Researcher: The target is a putative transposase from Enterobacteriaceae, a YhgA-like domain-containing protein: MTHRSMAALTLLQKHIHQRDIATLTDQLVTLLMADTLSSPLVMTLIQYLIQAGESADSEAFVRELAQRVPQHGDALMTIAQQLEQKGIEKGIEKGIQLGEQRGIEKGRYEGGREATLKIARTMLQNGIDSSTVMKMTGLTEDDLAQIRH

The starting design is a 93-residue minibinder: DEAAIARIKRLFEQILRQFKRIVENPRDHGTVAQALRDARGLASELRREISELKVAAGDDPRLRRTVRWFELFHSIAEFPIDWMAARLHRALN

Where do they meet?

Modeller: Binder helices 1 and 3 cover a largely hydrophobic, helical surface that includes target Leu31, Leu41, Leu45 and Tyr48, and reach the neighbouring loops. Every structure and outcome here is a computed prediction, with no measurement behind it.

Researcher: What does L72G do in binder helix 3?

Modeller: It is predicted to be deleterious. Leu72 rests against target Thr30 and Leu31, whereas the glycine variant cannot be placed reliably. Glycine probably both removes that packing and loosens the helix. The starting design remains the incumbent, our best so far.

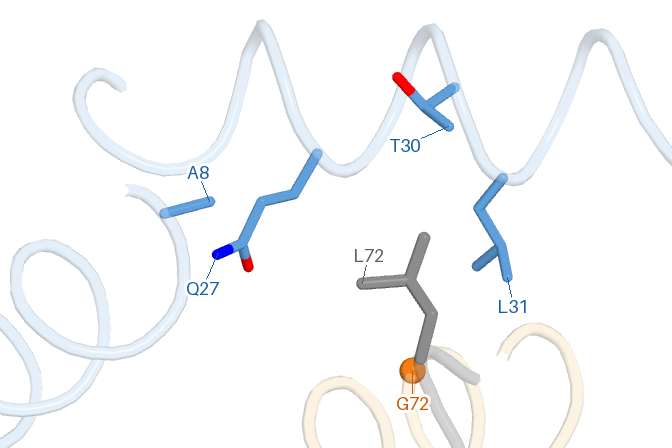
L72G, with the old side chain gray, the new residue orange, and target Gln27, Thr30 and Leu31 blue. Here and below, any dashes link polar atoms that lie close in one sampled model; a bond that most other predictions lack is treated as absent in the text.

Researcher: And R87K, further along that helix?

Modeller: This variant is predicted to bind better and becomes the incumbent. Both arginine and lysine are positive and hydrogen-bond to the backbone of target Gln51, while binder Phe79 loses contact with target Leu12. The contacts do not explain the gain.

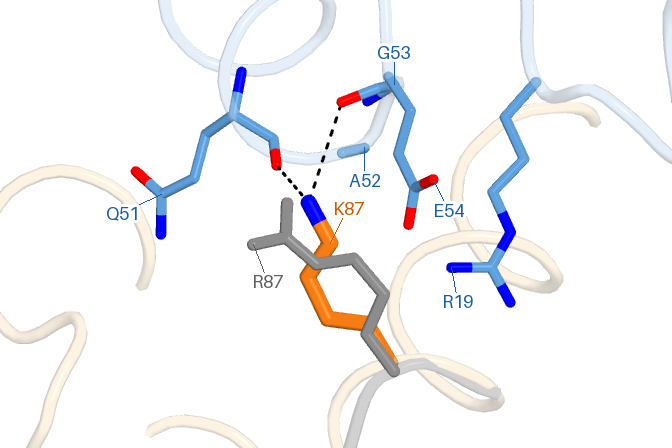
R87K beside target Gln51, Ala52 and Gly53.

Researcher: What about F79R, also in helix 3?

Modeller: It is predicted to be beneficial and is carried forward. In the incumbent, Phe79 lies against target Leu24; arginine only grazes Leu24 and Gln27. Binder Lys87 gains contact with target Ala52, while binder Trp83 loses target Ile21. A polar residue may suit this interface edge.

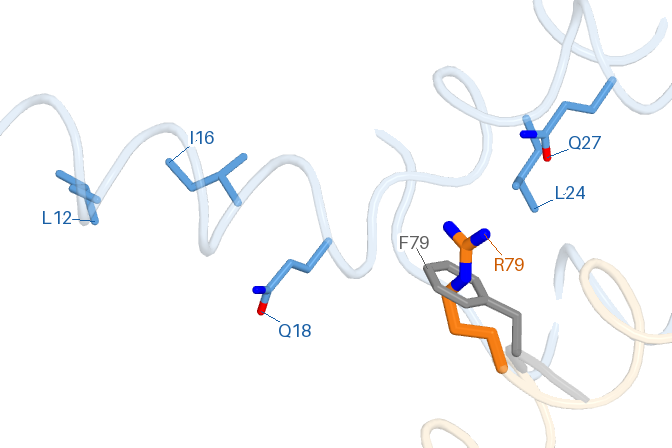
F79R near target Leu24 and Gln27.

Researcher: What happens with K87R, restoring the arginine?

Modeller: The variant is predicted to bind worse, so lysine stays. Lys87 now hydrogen-bonds to the backbones of target Gln51 and Gly53 and touches Ala52. Arginine keeps only the Gln51 bond, although packing against target Leu24 and Ile21 returns elsewhere. Lysine's compact charged tip may fit this helix end better.

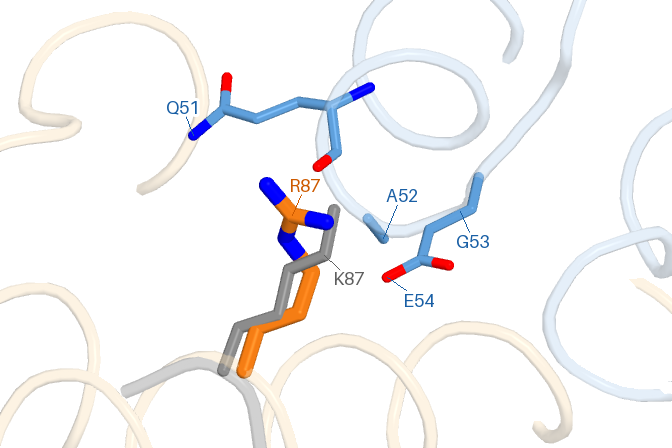
K87R with target Gln51, Ala52 and Gly53.

Researcher: How does W83L fare, one turn earlier?

Modeller: It is predicted to destabilize the complex and is dropped. Trp83 spans target Gln18, Arg19, Leu24, Ala52 and Gly53, hydrogen-bonding to the Gln18 backbone. Leucine merely brushes Ala52 and Glu54, and binder Lys87 loses its Ala52 and Gly53 contacts. A new salt bridge from binder Arg79 to target Glu54 apparently cannot compensate.

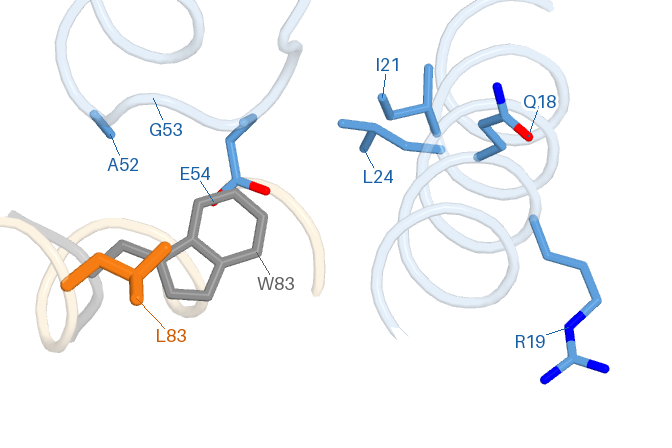
W83L among target Gln18, Arg19, Leu24, Ala52 and Glu54.

Researcher: And I22Y, in helix 1?

Modeller: It is predicted to be strongly deleterious. Ile22 sits against target Tyr48, and its backbone hydrogen-bonds to target Gln51. With tyrosine, no dependable arrangement of the complex emerges, perhaps because the ring is too bulky. Isoleucine stays.

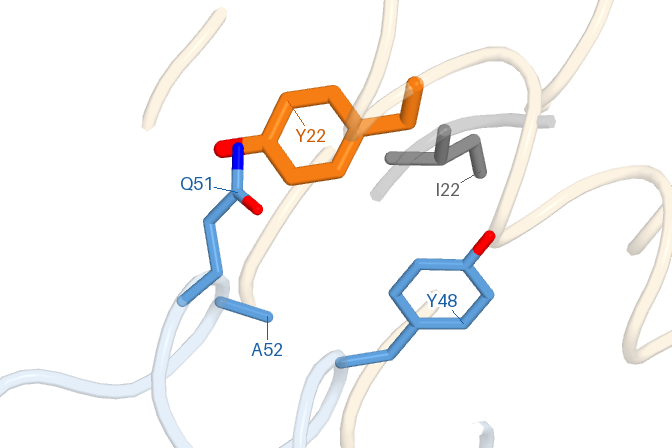
I22Y beside target Tyr48, Gln51 and Ala52.

Researcher: What does F12V do, earlier in that helix?

Modeller: It is predicted to stabilize the complex and joins the incumbent. Phe12 has no persistent target contact, valine lightly touches target Leu37, and binder Trp69 loses target Ala34. That explains little, though a smaller side chain might let the helices settle more comfortably.

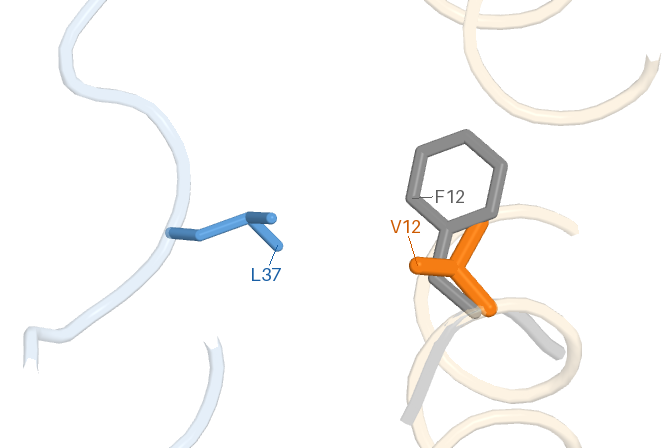
F12V near target Leu37.

Researcher: And R17A, also in helix 1?

Modeller: The mutation is predicted to be neutral and is not kept. Neither arginine nor alanine steadily contacts the target, so this charge probably matters little to the interface.

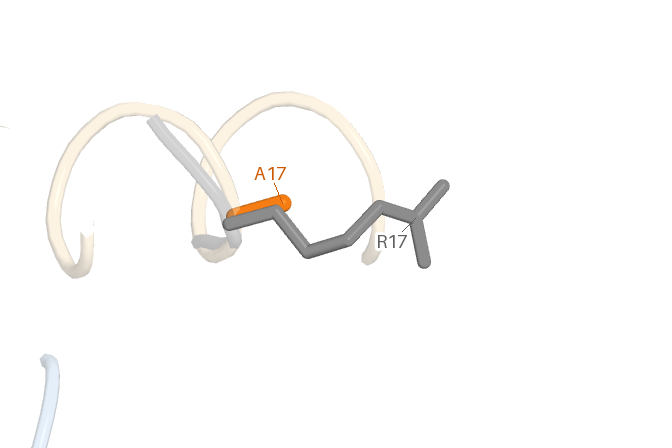
R17A, with no target residue near enough to show.

Researcher: What does W83L do in the present incumbent?

Modeller: Here it is predicted to be neutral, and tryptophan stays. Trp83 covers the same target residues as before but lacks the Gln18 hydrogen bond. Leucine makes no lasting contact, yet binder Ile76 gains target Leu24 and Leu49, and binder Arg90 no longer sits near the like-charged target Arg19. These shifts may offset the loss, suggesting that a mutation's cost depends on its background.

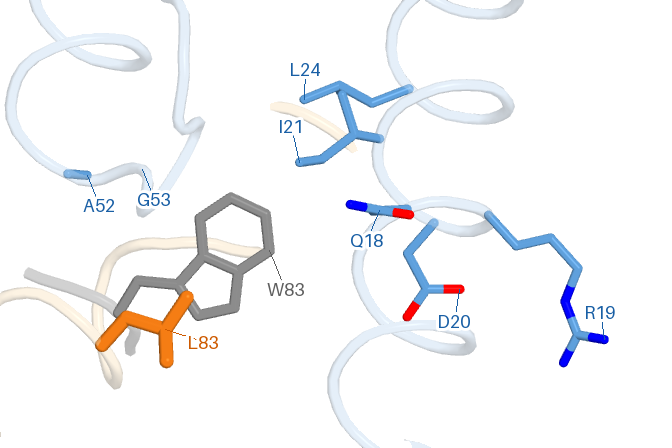
W83L with target Gln18, Arg19, Leu24, Ala52 and Gly53.

Researcher: How about K87Y?

Modeller: It is predicted to weaken binding, leaving the incumbent unchanged. Tyrosine gives up lysine's bonds to target Gln51 and Gly53 for a glancing contact with Arg19, and binder Trp83 loses target Leu24. A rigid ring seems poorly suited to reaching those backbone groups.

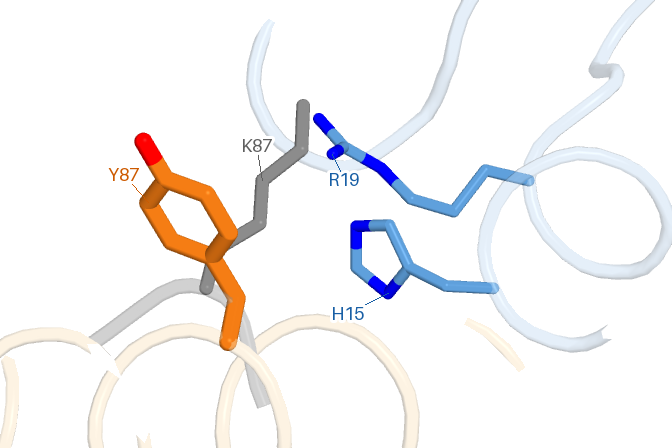
K87Y near target His15 and Arg19, with the old binder overlaid on the new pose.

Researcher: And I76V, in helix 3?

Modeller: This variant is predicted to bind about as well, so isoleucine remains. Ile76 nestles against target Gln27, Leu28 and Leu31, while valine, one carbon smaller, only skims Gln27, Leu28 and Leu49. The position appears to tolerate a small hydrophobic trim.

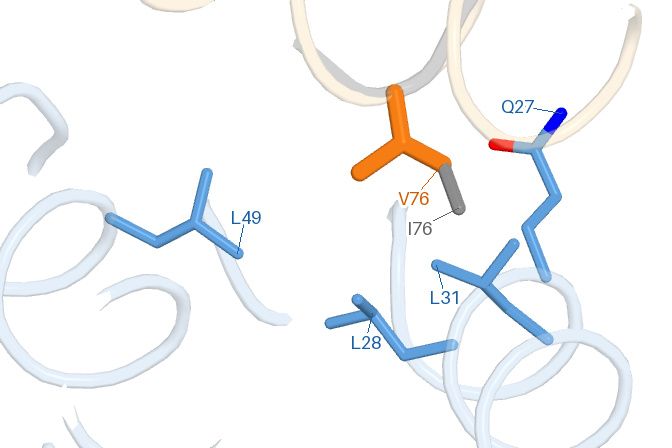
I76V among target Gln27, Leu28, Leu31 and Leu49.

Researcher: What about V12W, in helix 1?

Modeller: It is predicted to bind far worse, and valine stays. Where valine just reaches target Leu37, tryptophan presses against Thr36 and Leu37, and binder Trp69 regains target Ala34. Added contact does not explain the loss. Since valine also outranks phenylalanine, bulk here may strain the fit.

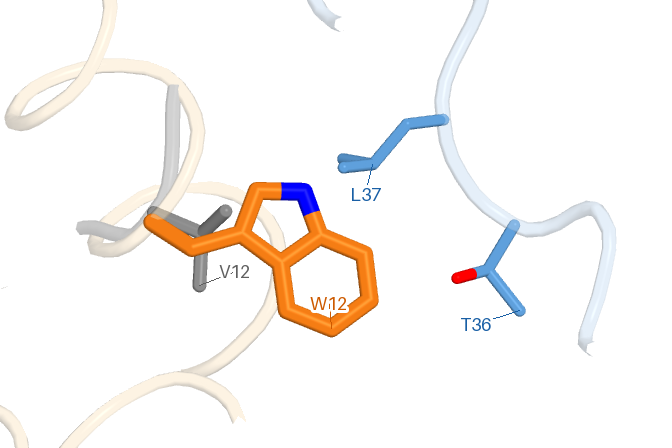
V12W beside target Thr36 and Leu37.

Researcher: And L16W, one turn along?

Modeller: It is predicted to destabilize the complex greatly and is discarded. Leu16 meets target Leu41 and Leu45. Tryptophan adds Leu37, Thr44 and a hydrogen bond to the Leu41 backbone. However, target Tyr48 loses its hydrogen bond with binder Pro80 and its packing with Met84, and binder Trp69 loses target Thr36. Despite new contacts, including a bond from binder Ala77's backbone to Tyr48, the large ring probably pushes helix 3 out of position.

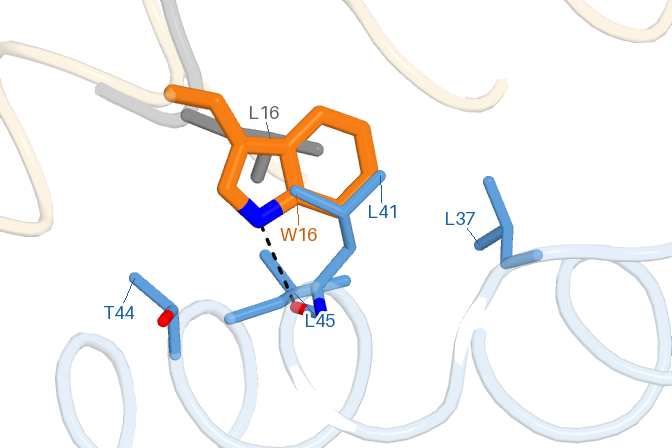
L16W among target Leu37, Leu41, Thr44 and Leu45.

Researcher: What does P80N do within helix 3?

Modeller: It is predicted to be highly deleterious, so proline stays. Pro80 fits against target Tyr48 and Leu49, with its backbone hydrogen-bonded to Tyr48. The asparagine variant's placement is uncertain. Although proline often disrupts helices, here it may supply both a useful local shape and a nonpolar surface.

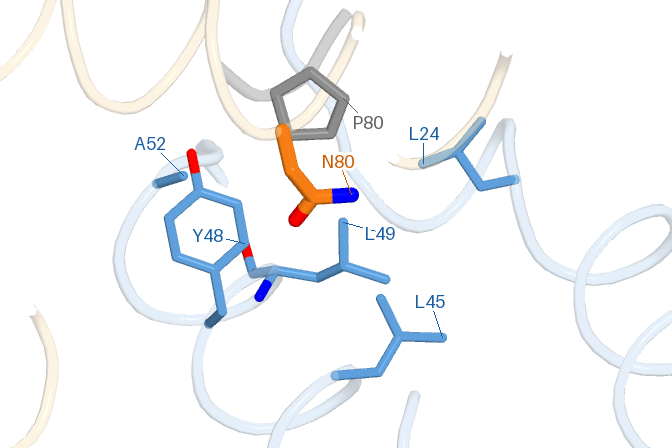
P80N overlaid on the earlier design's pose, with target Leu45, Tyr48 and Leu49.

Researcher: How does F19Y fare in helix 1?

Modeller: The predicted effect is neutral, and the incumbent stands. Either ring lies against target Leu45 and Tyr48, so the extra hydroxyl seems tolerated without contributing.

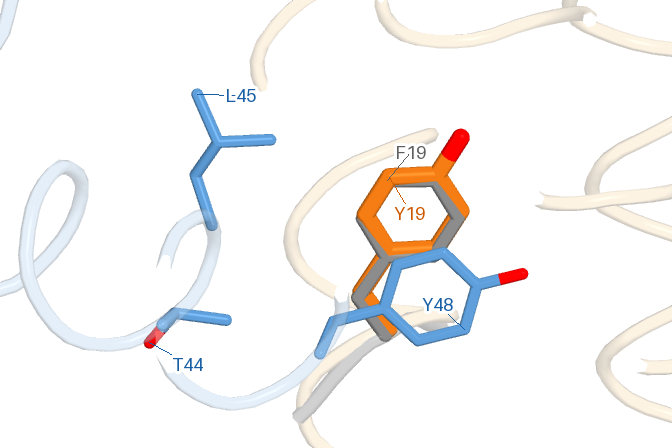
F19Y beside target Thr44, Leu45 and Tyr48.

Researcher: And K87A, in helix 3?

Modeller: It is predicted to be deleterious and is not adopted. Alanine loses lysine's bonds to target Gln51 and Gly53 and its contact with Ala52. Together with arginine and tyrosine, this suggests the site prefers a long, slender hydrogen-bond donor.

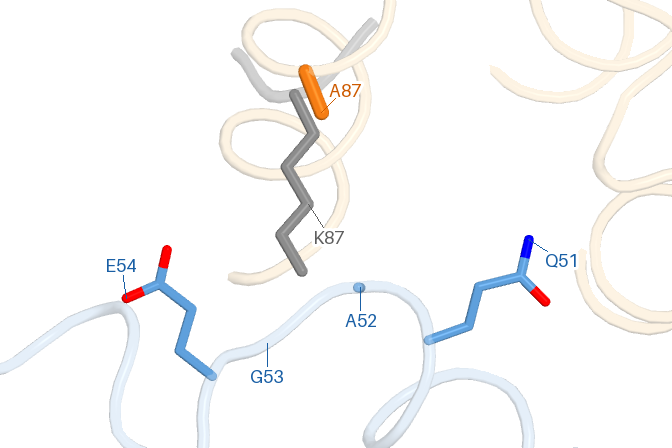
K87A with target Gln51, Ala52 and Gly53.

Researcher: Which variant ranks highest overall?

Modeller: The one combining F12V, F79R and R87K, which has a confidently modelled interface and is predicted to bind far better than the start: DEAAIARIKRLVEQILRQFKRIVENPRDHGTVAQALRDARGLASELRREISELKVAAGDDPRLRRTVRWFELFHSIAERPIDWMAAKLHRALN

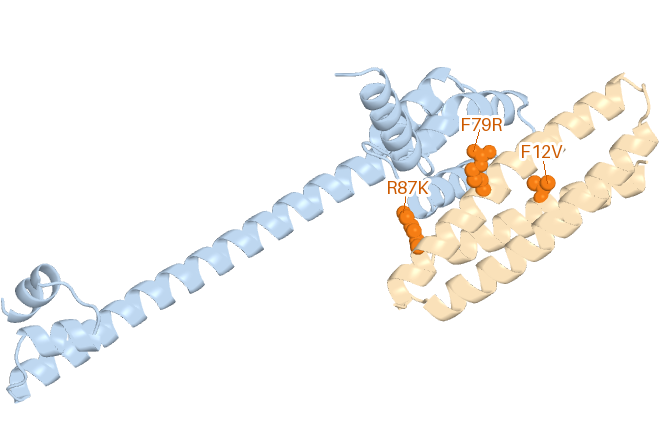
The final complex, with the target pale blue, the binder pale orange, and side chains differing from the start as orange spheres.

Researcher: What does this target want from a binder?

Modeller: The predictions favor closely fitted hydrophobic side chains. Binder Leu16 covers target Leu41 and Leu45, while Ile22, Pro80 and an aromatic ring at position 19 surround target Tyr48. Binder Leu72 and Ile76 cover target Leu31, with valine tolerated at 76. Binder Val23, Trp69, Phe73 and Met84 also line the interface, but no variant tests them.

At the binder's edges, the predictions favor small valine at 12, arginine over phenylalanine at 79, and lysine at 87 to reach the target backbone. Tryptophan is the safer choice at 83, although its advantage depends on the background. They argue against large rings at 12, 16 and 22, glycine at 72 and asparagine at 80, and against assuming that more contact means a better fit.